Target, a DUF4250 domain-containing protein from Clostridioides difficile: MDRYTFDNLPIKEQIQYINNKLLEGNTLTNTCKDIGIGRTTIRNRFKQHGYEFNPTKKLYISIIEVVELESSSKVVRATLAMTIL

Starting binder, a nanobody (VHH): EVQLVESGGGLVQAGGSLRLFCAASGFTSSNSLTAWLRQAPGKRREWVALIWDDGSLSYADSVKDRFTISRDNAKNTVSLQMNSLKPEDTAIYFCARRDPGFRYLWGQGTQVTVSS

Structure prediction before any mutation:
Amino acid sequence: MDRYTFDNLPIKEQIQYINNKLLEGNTLTNTCKDIGIGRTTIRNRFKQHGYEFNPTKKLYISIIEVVELESSSKVVRATLAMTIL
Amino acid sequence: EVQLVESGGGLVQAGGSLRLFCAASGFTSSNSLTAWLRQAPGKRREWVALIWDDGSLSYADSVKDRFTISRDNAKNTVSLQMNSLKPEDTAIYFCARRDPGFRYLWGQGTQVTVSS
């Protein structure tokens, strides 16, 4: 995908495109090179929308998605903490 | 165990201001990513303001130019100054903090109610 086409995508579609390339086994470096965009530009753009690279999942993930996943176990965690304490 | 405690919530009239505080107890990294989240009744939880571990800031469009996040590393606290409050800002506000393992911890929340 060229730079002009990529930049005109909605931000969530930009993130999905990058993540799909990473899932296919491409590096972020090569993906950015093929688009014609800097890695730092991608990182800063995605941060402004609440996304960061997660080193465990090796993808850009929204911080709200991470909190929501932890929320589904928050009742269990709170109960365990109260029991242990 | 690390615990986060939110404070500073309350009832305020539209156009007013509040300052929220997020204090960590136990061991935490002073430069960890910290997020303010909110959840209004019947709505999905949303992020509001972020202070990243490199000190850069991000704001949701709905609060941009009205809310200011800041960090006091000496006190291991993060605050959220909320100005020009609107009834739609009514929510429970949570602070969440990323530990070194990229897991989030959050507190019980503090209620903010903005009356018209």

Numbering is sequential along each chain, not by an antibody scheme, and residues belong to the binder unless marked as the target's. Nothing here is measured: all structures and effects on binding are computed predictions.

The site has two main parts. Around target residues 47 to 52, Asp54 and Ser56 of CDR2 engage target Lys47, while Arg98 of CDR3 pairs with target Glu52. A helical stretch presents the hydrophobic target residues Ile63, Ile64, Val66 and Val67 to side chains from CDR2, CDR3 and the framework. Each step modifies the current lead, initially the starting binder.

## Step 1: Ser56Asn

Ser56Asn, in CDR2, is predicted to destabilize the complex. Serine hydrogen-bonds to target Lys47, and the longer amide may fit that geometry poorly, although the variant has no reliable pose to confirm this.

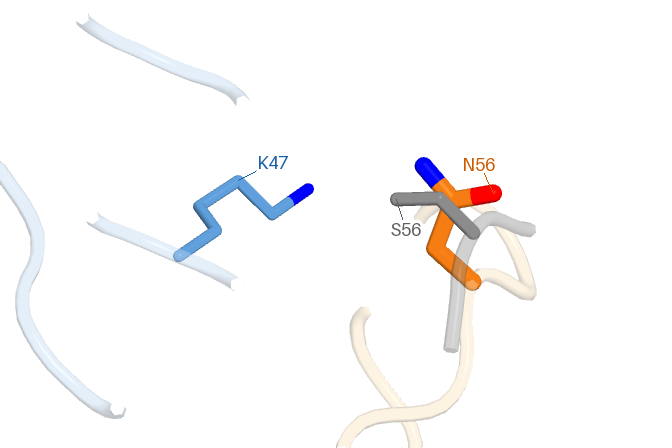
Ser56Asn beside target Lys47, with the old side chain gray, the new one orange and the target blue. In every panel, a dashed line is a polar contact in that particular model; the text follows the consensus of the predictions, so the two can differ.

## Step 2: Asp54Arg

Asp54Arg, also in CDR2, brings a predicted loss of stability. Aspartate forms a salt bridge with target Lys47. The variant's placement is uncertain, but reversing the charge plausibly turns attraction into repulsion.

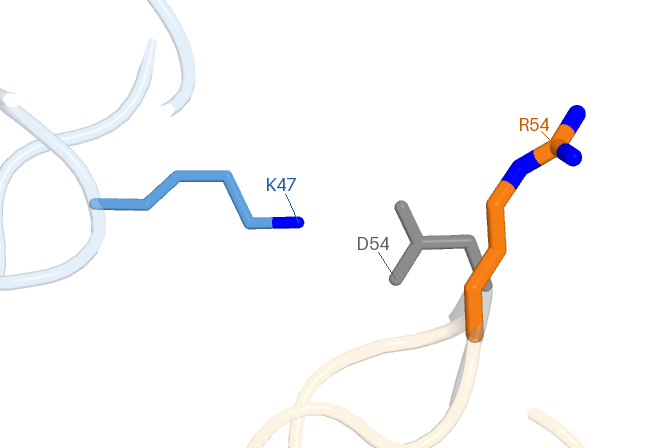
Asp54Arg beside target Lys47.

## Step 3: Asn31Asp/Ser56Leu

Asn31Asp/Ser56Leu is predicted to stabilize the complex and becomes the current lead. Position 31, in CDR1, has no persistent target contact before or after. Leu56 trades the hydrogen bond to target Lys47 for packing, plausibly because lysine offers a hydrocarbon stem as well as a charge. The gain comes despite Tyr104 losing its hydrogen bond to target Glu52 and its contact with target Ile63. Neither replacement can be credited alone.

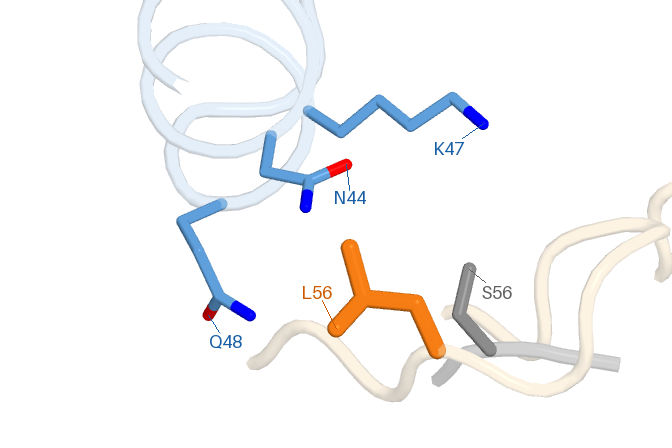
Ser56Leu with target Asn44, Lys47 and Gln48.

## Step 4: Leu56Lys/Phe102Tyr

For Leu56Lys/Phe102Tyr, the prediction is a large destabilization. In the lead, Leu56 rests against target Lys47, and Phe102 of CDR3 against target Glu52 and Pro55. No dependable pose emerges, so repulsion between the lysines and a poorly accommodated tyrosine hydroxyl both remain possible causes.

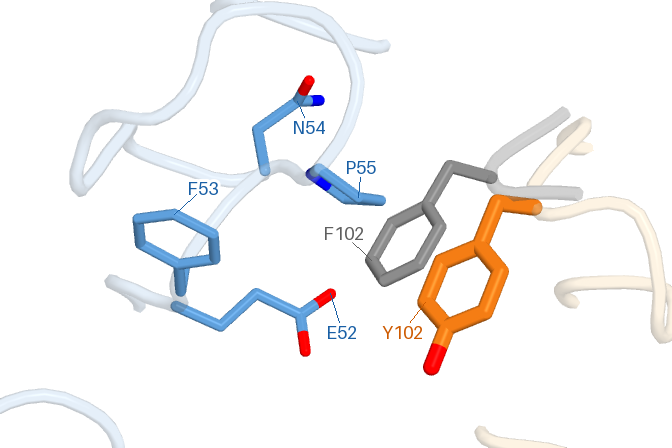
Phe102Tyr laid onto the earlier design's pose, with target Glu52, Phe53, Asn54 and Pro55.

## Step 5: Leu57Ile

The CDR2 replacement Leu57Ile is predicted to stabilize the complex and is carried forward. Both residues make a backbone hydrogen bond to target Gln48, so the contacts do not explain the gain.

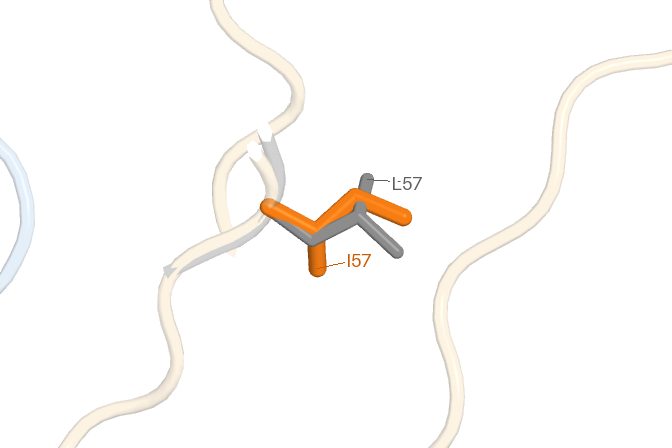
Leu57Ile, with no target residue near enough to draw.

## Step 6: Leu33Val/Arg98Tyr

Together, Leu33Val/Arg98Tyr are predicted to destabilize the complex severely. Leu33, in CDR1, only grazes target Glu52 and Ile63, whereas Arg98 forms a salt bridge with that glutamate. The lost charge is the likelier cause, but the variant cannot be placed reliably and this step does not separate the two changes.

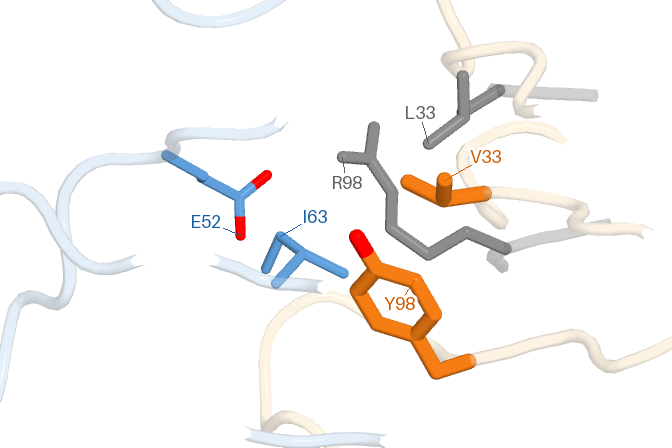
Arg98Tyr and Leu33Val with target Glu52 and Ile63.

## Step 7: Arg98Tyr

Arg98Tyr alone is also predicted to destabilize the complex severely, again leaving the pose unresolved. This replacement is therefore enough for a large loss, probably because neutral tyrosine cannot form an ion pair with target Glu52.

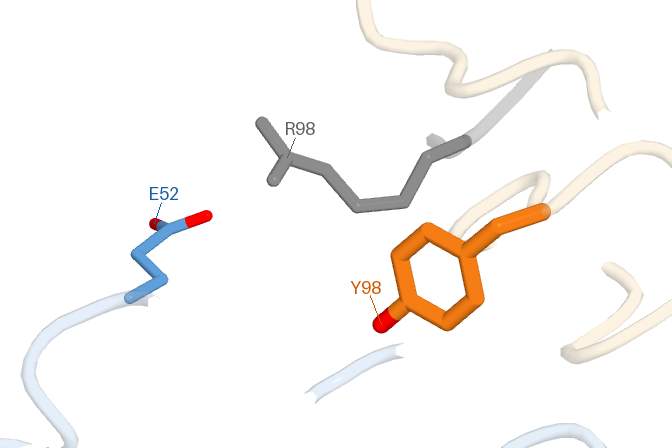
Arg98Tyr beside target Glu52.

## Step 8: Leu33Met/Leu56Glu

With Leu33Met/Leu56Glu, predicted stability falls. Met33 reaches target Ile63, and Glu56 exchanges packing against target Asn44 and Lys47 for a salt bridge to that lysine. Arg98 gains packing with target Glu52, and Tyr104 with target Ile63. However, Leu50 and Trp52 lose target Ile63, and Tyr104 loses target Val67. A new salt bridge may not repay disturbed hydrophobic packing.

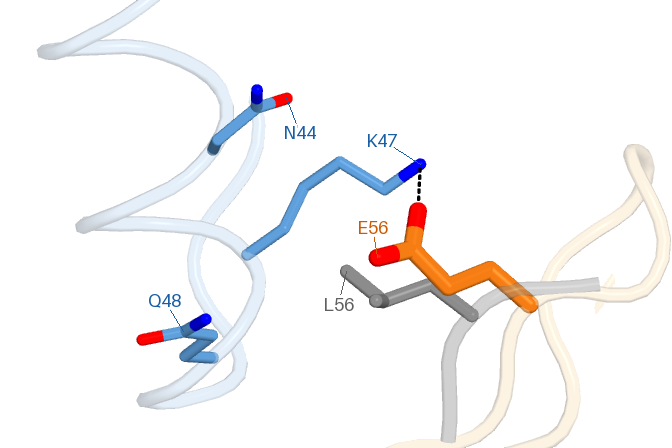
Leu56Glu with target Asn44, Lys47 and Gln48.

## Step 9: Leu50Ile

Leu50Ile, in CDR2, is predicted to stabilize the complex and joins the current lead. Both isomers lie against target Ile63. Branching nearer the backbone may give a closer fit, though the unchanged contact leaves the reason open.

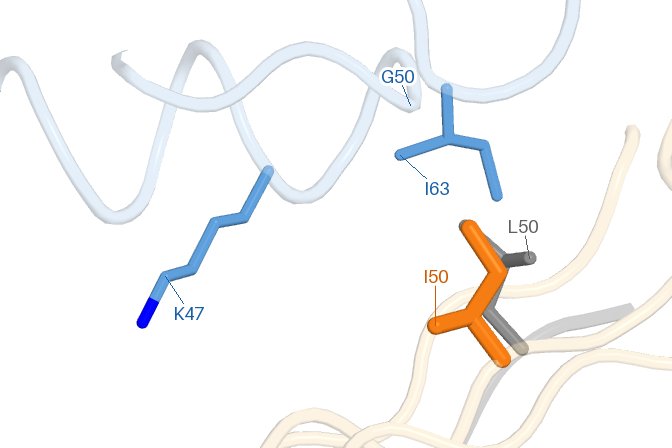
Leu50Ile with target Lys47, Gly50 and Ile63.

## Step 10: Leu56Gly/Ser58Asn

The CDR2 pair Leu56Gly/Ser58Asn is predicted to destabilize the complex greatly. Glycine gives up leucine's packing against target Asn44 and Lys47. Asn58 still touches target Gln48 but lacks serine's hydrogen bond to the backbone of target Lys47. Although framework Trp47 gains a hydrogen bond to the backbone of target His49, it loses target Ile63, as do Ile50 and Trp52. The disruption seems to spread beyond the replaced positions.

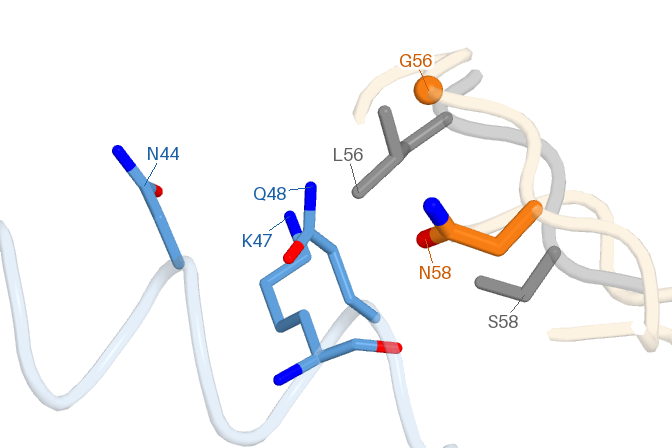
Ser58Asn and Leu56Gly with target Asn44, Lys47 and Gln48.

## Step 11: Ser58Ala/Phe102Met

Ser58Ala/Phe102Met leaves predicted stability about the same, and the lead stands. Ala58 keeps contact with target Gln48 without serine's hydrogen bond. Met102 loses the ring's contacts with target Glu52 and Pro55, while Arg103 gains one with target Glu70. Either the lost interactions matter little or opposing effects cancel.

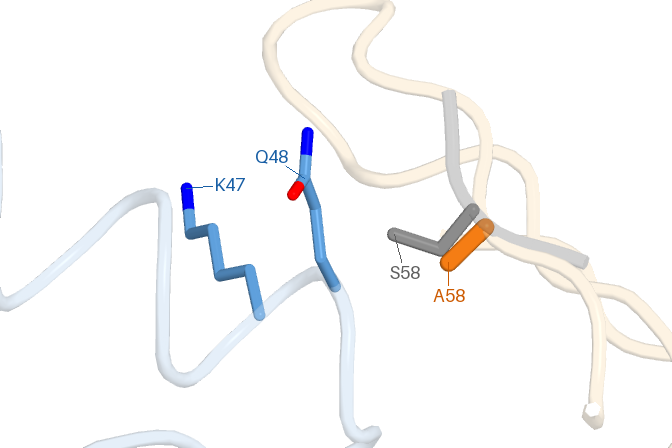
Ser58Ala with target Lys47 and Gln48.

## Step 12: Ile50Pro/Ile57Leu

Ile50Pro/Ile57Leu gives a large predicted destabilization and no trustworthy pose. In the lead, Ile50 meets target Ile63, and Ile57 here only brushes target Gln48. Proline lacks a backbone NH and may distort the start of CDR2, but Leu57 also reverses an earlier gain, so both may contribute.

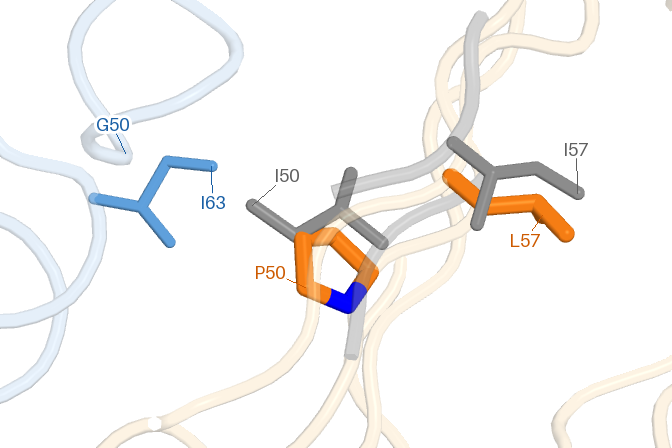
Ile50Pro and Ile57Leu with target Gly50 and Ile63.

## Step 13: Trp52Gln

Trp52Gln, in CDR2, is predicted to destabilize the complex strongly. The indole spans target Lys47, Gly50, Glu52 and Ile63, joining both parts of the site. The variant's pose is uncertain, but a smaller, polar glutamine presumably cannot cover that surface.

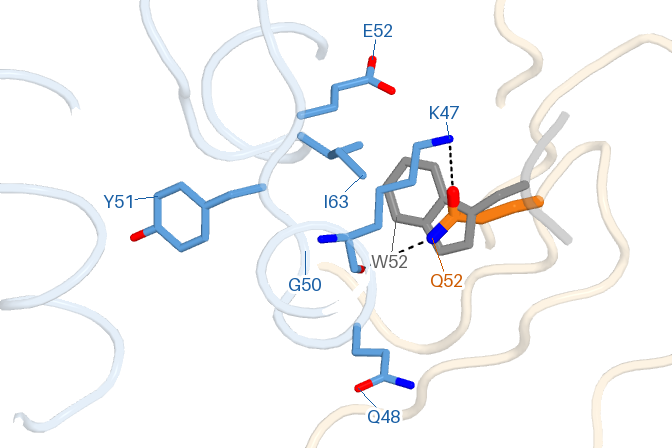
Trp52Gln with target Lys47, Gln48, Gly50, Tyr51, Glu52 and Ile63.

## Step 14: Leu56Lys/Phe102Tyr

Leu56Lys/Phe102Tyr, now on a lead carrying Ile50 and Ile57, is predicted to destabilize the complex, by a smaller margin than in step 4. Lys56 keeps target Asn44 but loses target Lys47, consistent with charge repulsion. Tyr102 keeps target Pro55 but loses target Glu52. Either loss could matter.

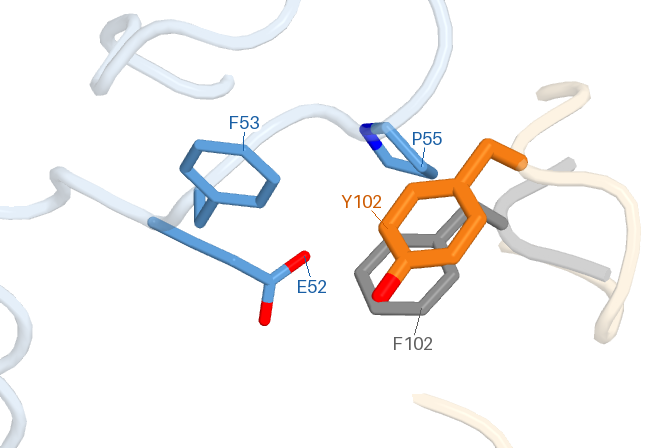
Phe102Tyr with target Glu52, Phe53 and Pro55.

## Step 15: Phe102His

Phe102His is predicted to stabilize the complex and is kept. The smaller, more polar ring leaves target Glu52 and Pro55 without finding a lasting partner, while Arg103 gains packing with target Glu70. That contact also appears in step 11 without a net benefit, so it is at best a partial explanation.

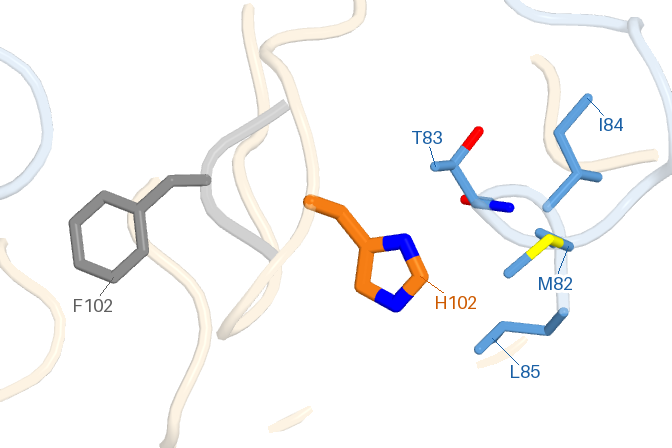
Phe102His with the old binder laid onto the new pose, showing target Met82, Thr83, Ile84 and Leu85.

## Step 16: Asp54Ile

After Asp54Ile, predicted stability drops sharply. Isoleucine touches target Lys47 but cannot form the salt bridge. Leu56 gains target Gln48, and contact with target Ile64 passes from Arg45 to Trp47. Together with step 2, this suggests that position 54 needs its negative charge.

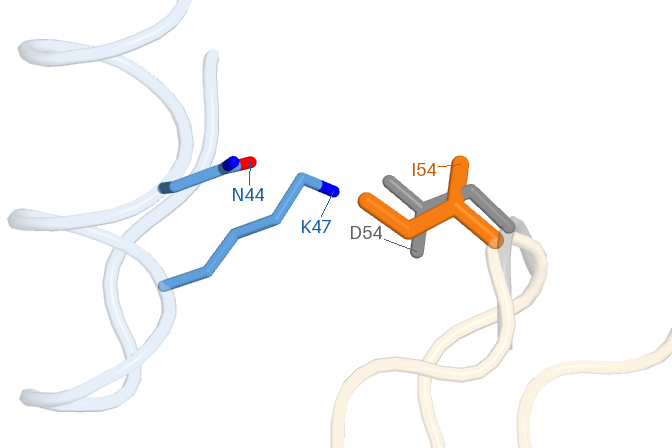
Asp54Ile with target Asn44 and Lys47.

## Step 17: Ile50Leu/His102Tyr

Ile50Leu/His102Tyr is expected to destabilize the complex. Leu50 still meets target Ile63, Tyr102 restores packing with target Glu52 and Pro55, and Trp106 gains target Glu70. These added contacts do not explain the loss, though both replacements remove residues favored in earlier steps.

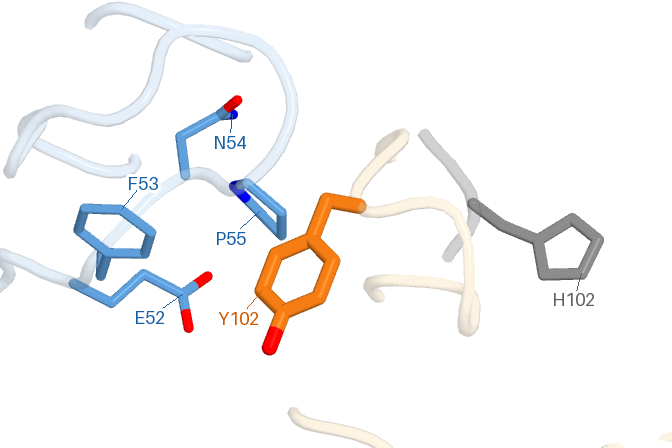
His102Tyr with the old binder laid onto the new pose, showing target Glu52, Phe53, Asn54 and Pro55.

## Step 18: Ile57Thr/Ser58Gln

Ile57Thr/Ser58Gln is predicted to destabilize the complex greatly. In the lead, both positions contact target Gln48, and Ser58 hydrogen-bonds to the backbone of target Lys47. Glutamine may be too long here, or threonine may alter the loop; without a reliable pose, both ideas are conjecture.

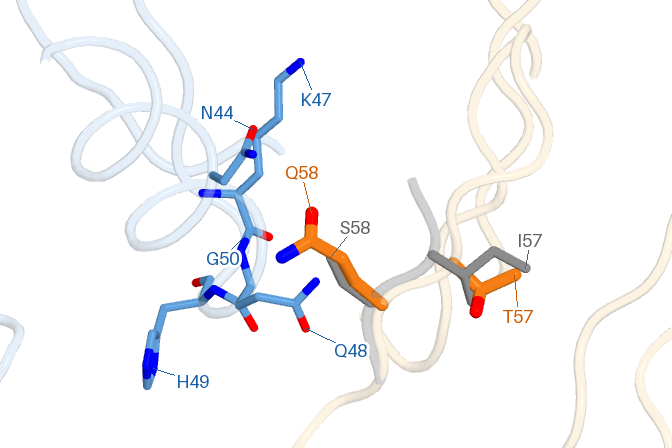
Ser58Gln and Ile57Thr laid onto the earlier design's pose, with target Asn44, Lys47, Gln48, His49 and Gly50.

## What the target wants

The best design carries Asn31Asp/Leu50Ile/Ser56Leu/Leu57Ile/Phe102His. Its interface is modelled with confidence, and its complex is predicted to be far more stable than the starting one.

Final sequence: EVQLVESGGGLVQAGGSLRLFCAASGFTSSDSLTAWLRQAPGKRREWVAIIWDDGLISYADSVKDRFTISRDNAKNTVSLQMNSLKPEDTAIYFCARRDPGHRYLWGQGTQVTVSS

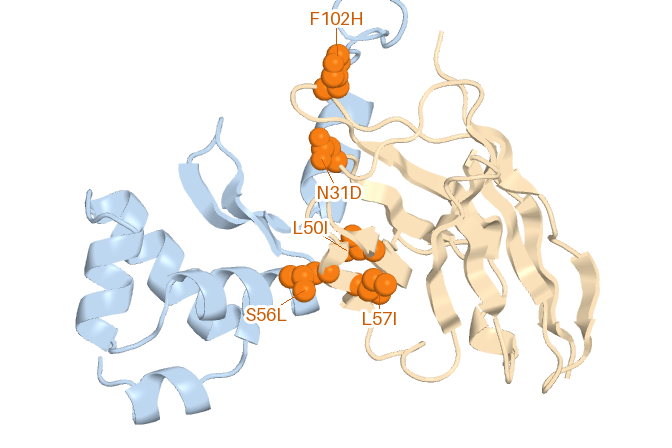
The final complex, with the target pale blue, the binder pale orange and side chains that differ from the start as orange spheres.

The predictions favor two charge pairs, Asp54 with target Lys47 and Arg98 with target Glu52, and the broad aromatic surface of Trp52 touching both target residues. They favor isoleucine at 50 against target Ile63, isoleucine at 57, and leucine at 56 along target Asn44 and Lys47. A small side chain appears to suit 58, though the evidence comes only from paired replacements. Histidine is preferred to phenylalanine at 102 despite having no stable contact.

The framework residues Leu37, Arg45, Trp47 and Trp106, with Tyr104 of CDR3, cover the target's hydrophobic helical stretch, and Arg45 also pairs with target Glu68. None of these is tested by replacement.

The predictions argue against removing either charge at 54 or 98, or trading Trp52 for a smaller polar residue. Less directly, they disfavor charge or glycine at 56, proline at 50 and longer amides at 58.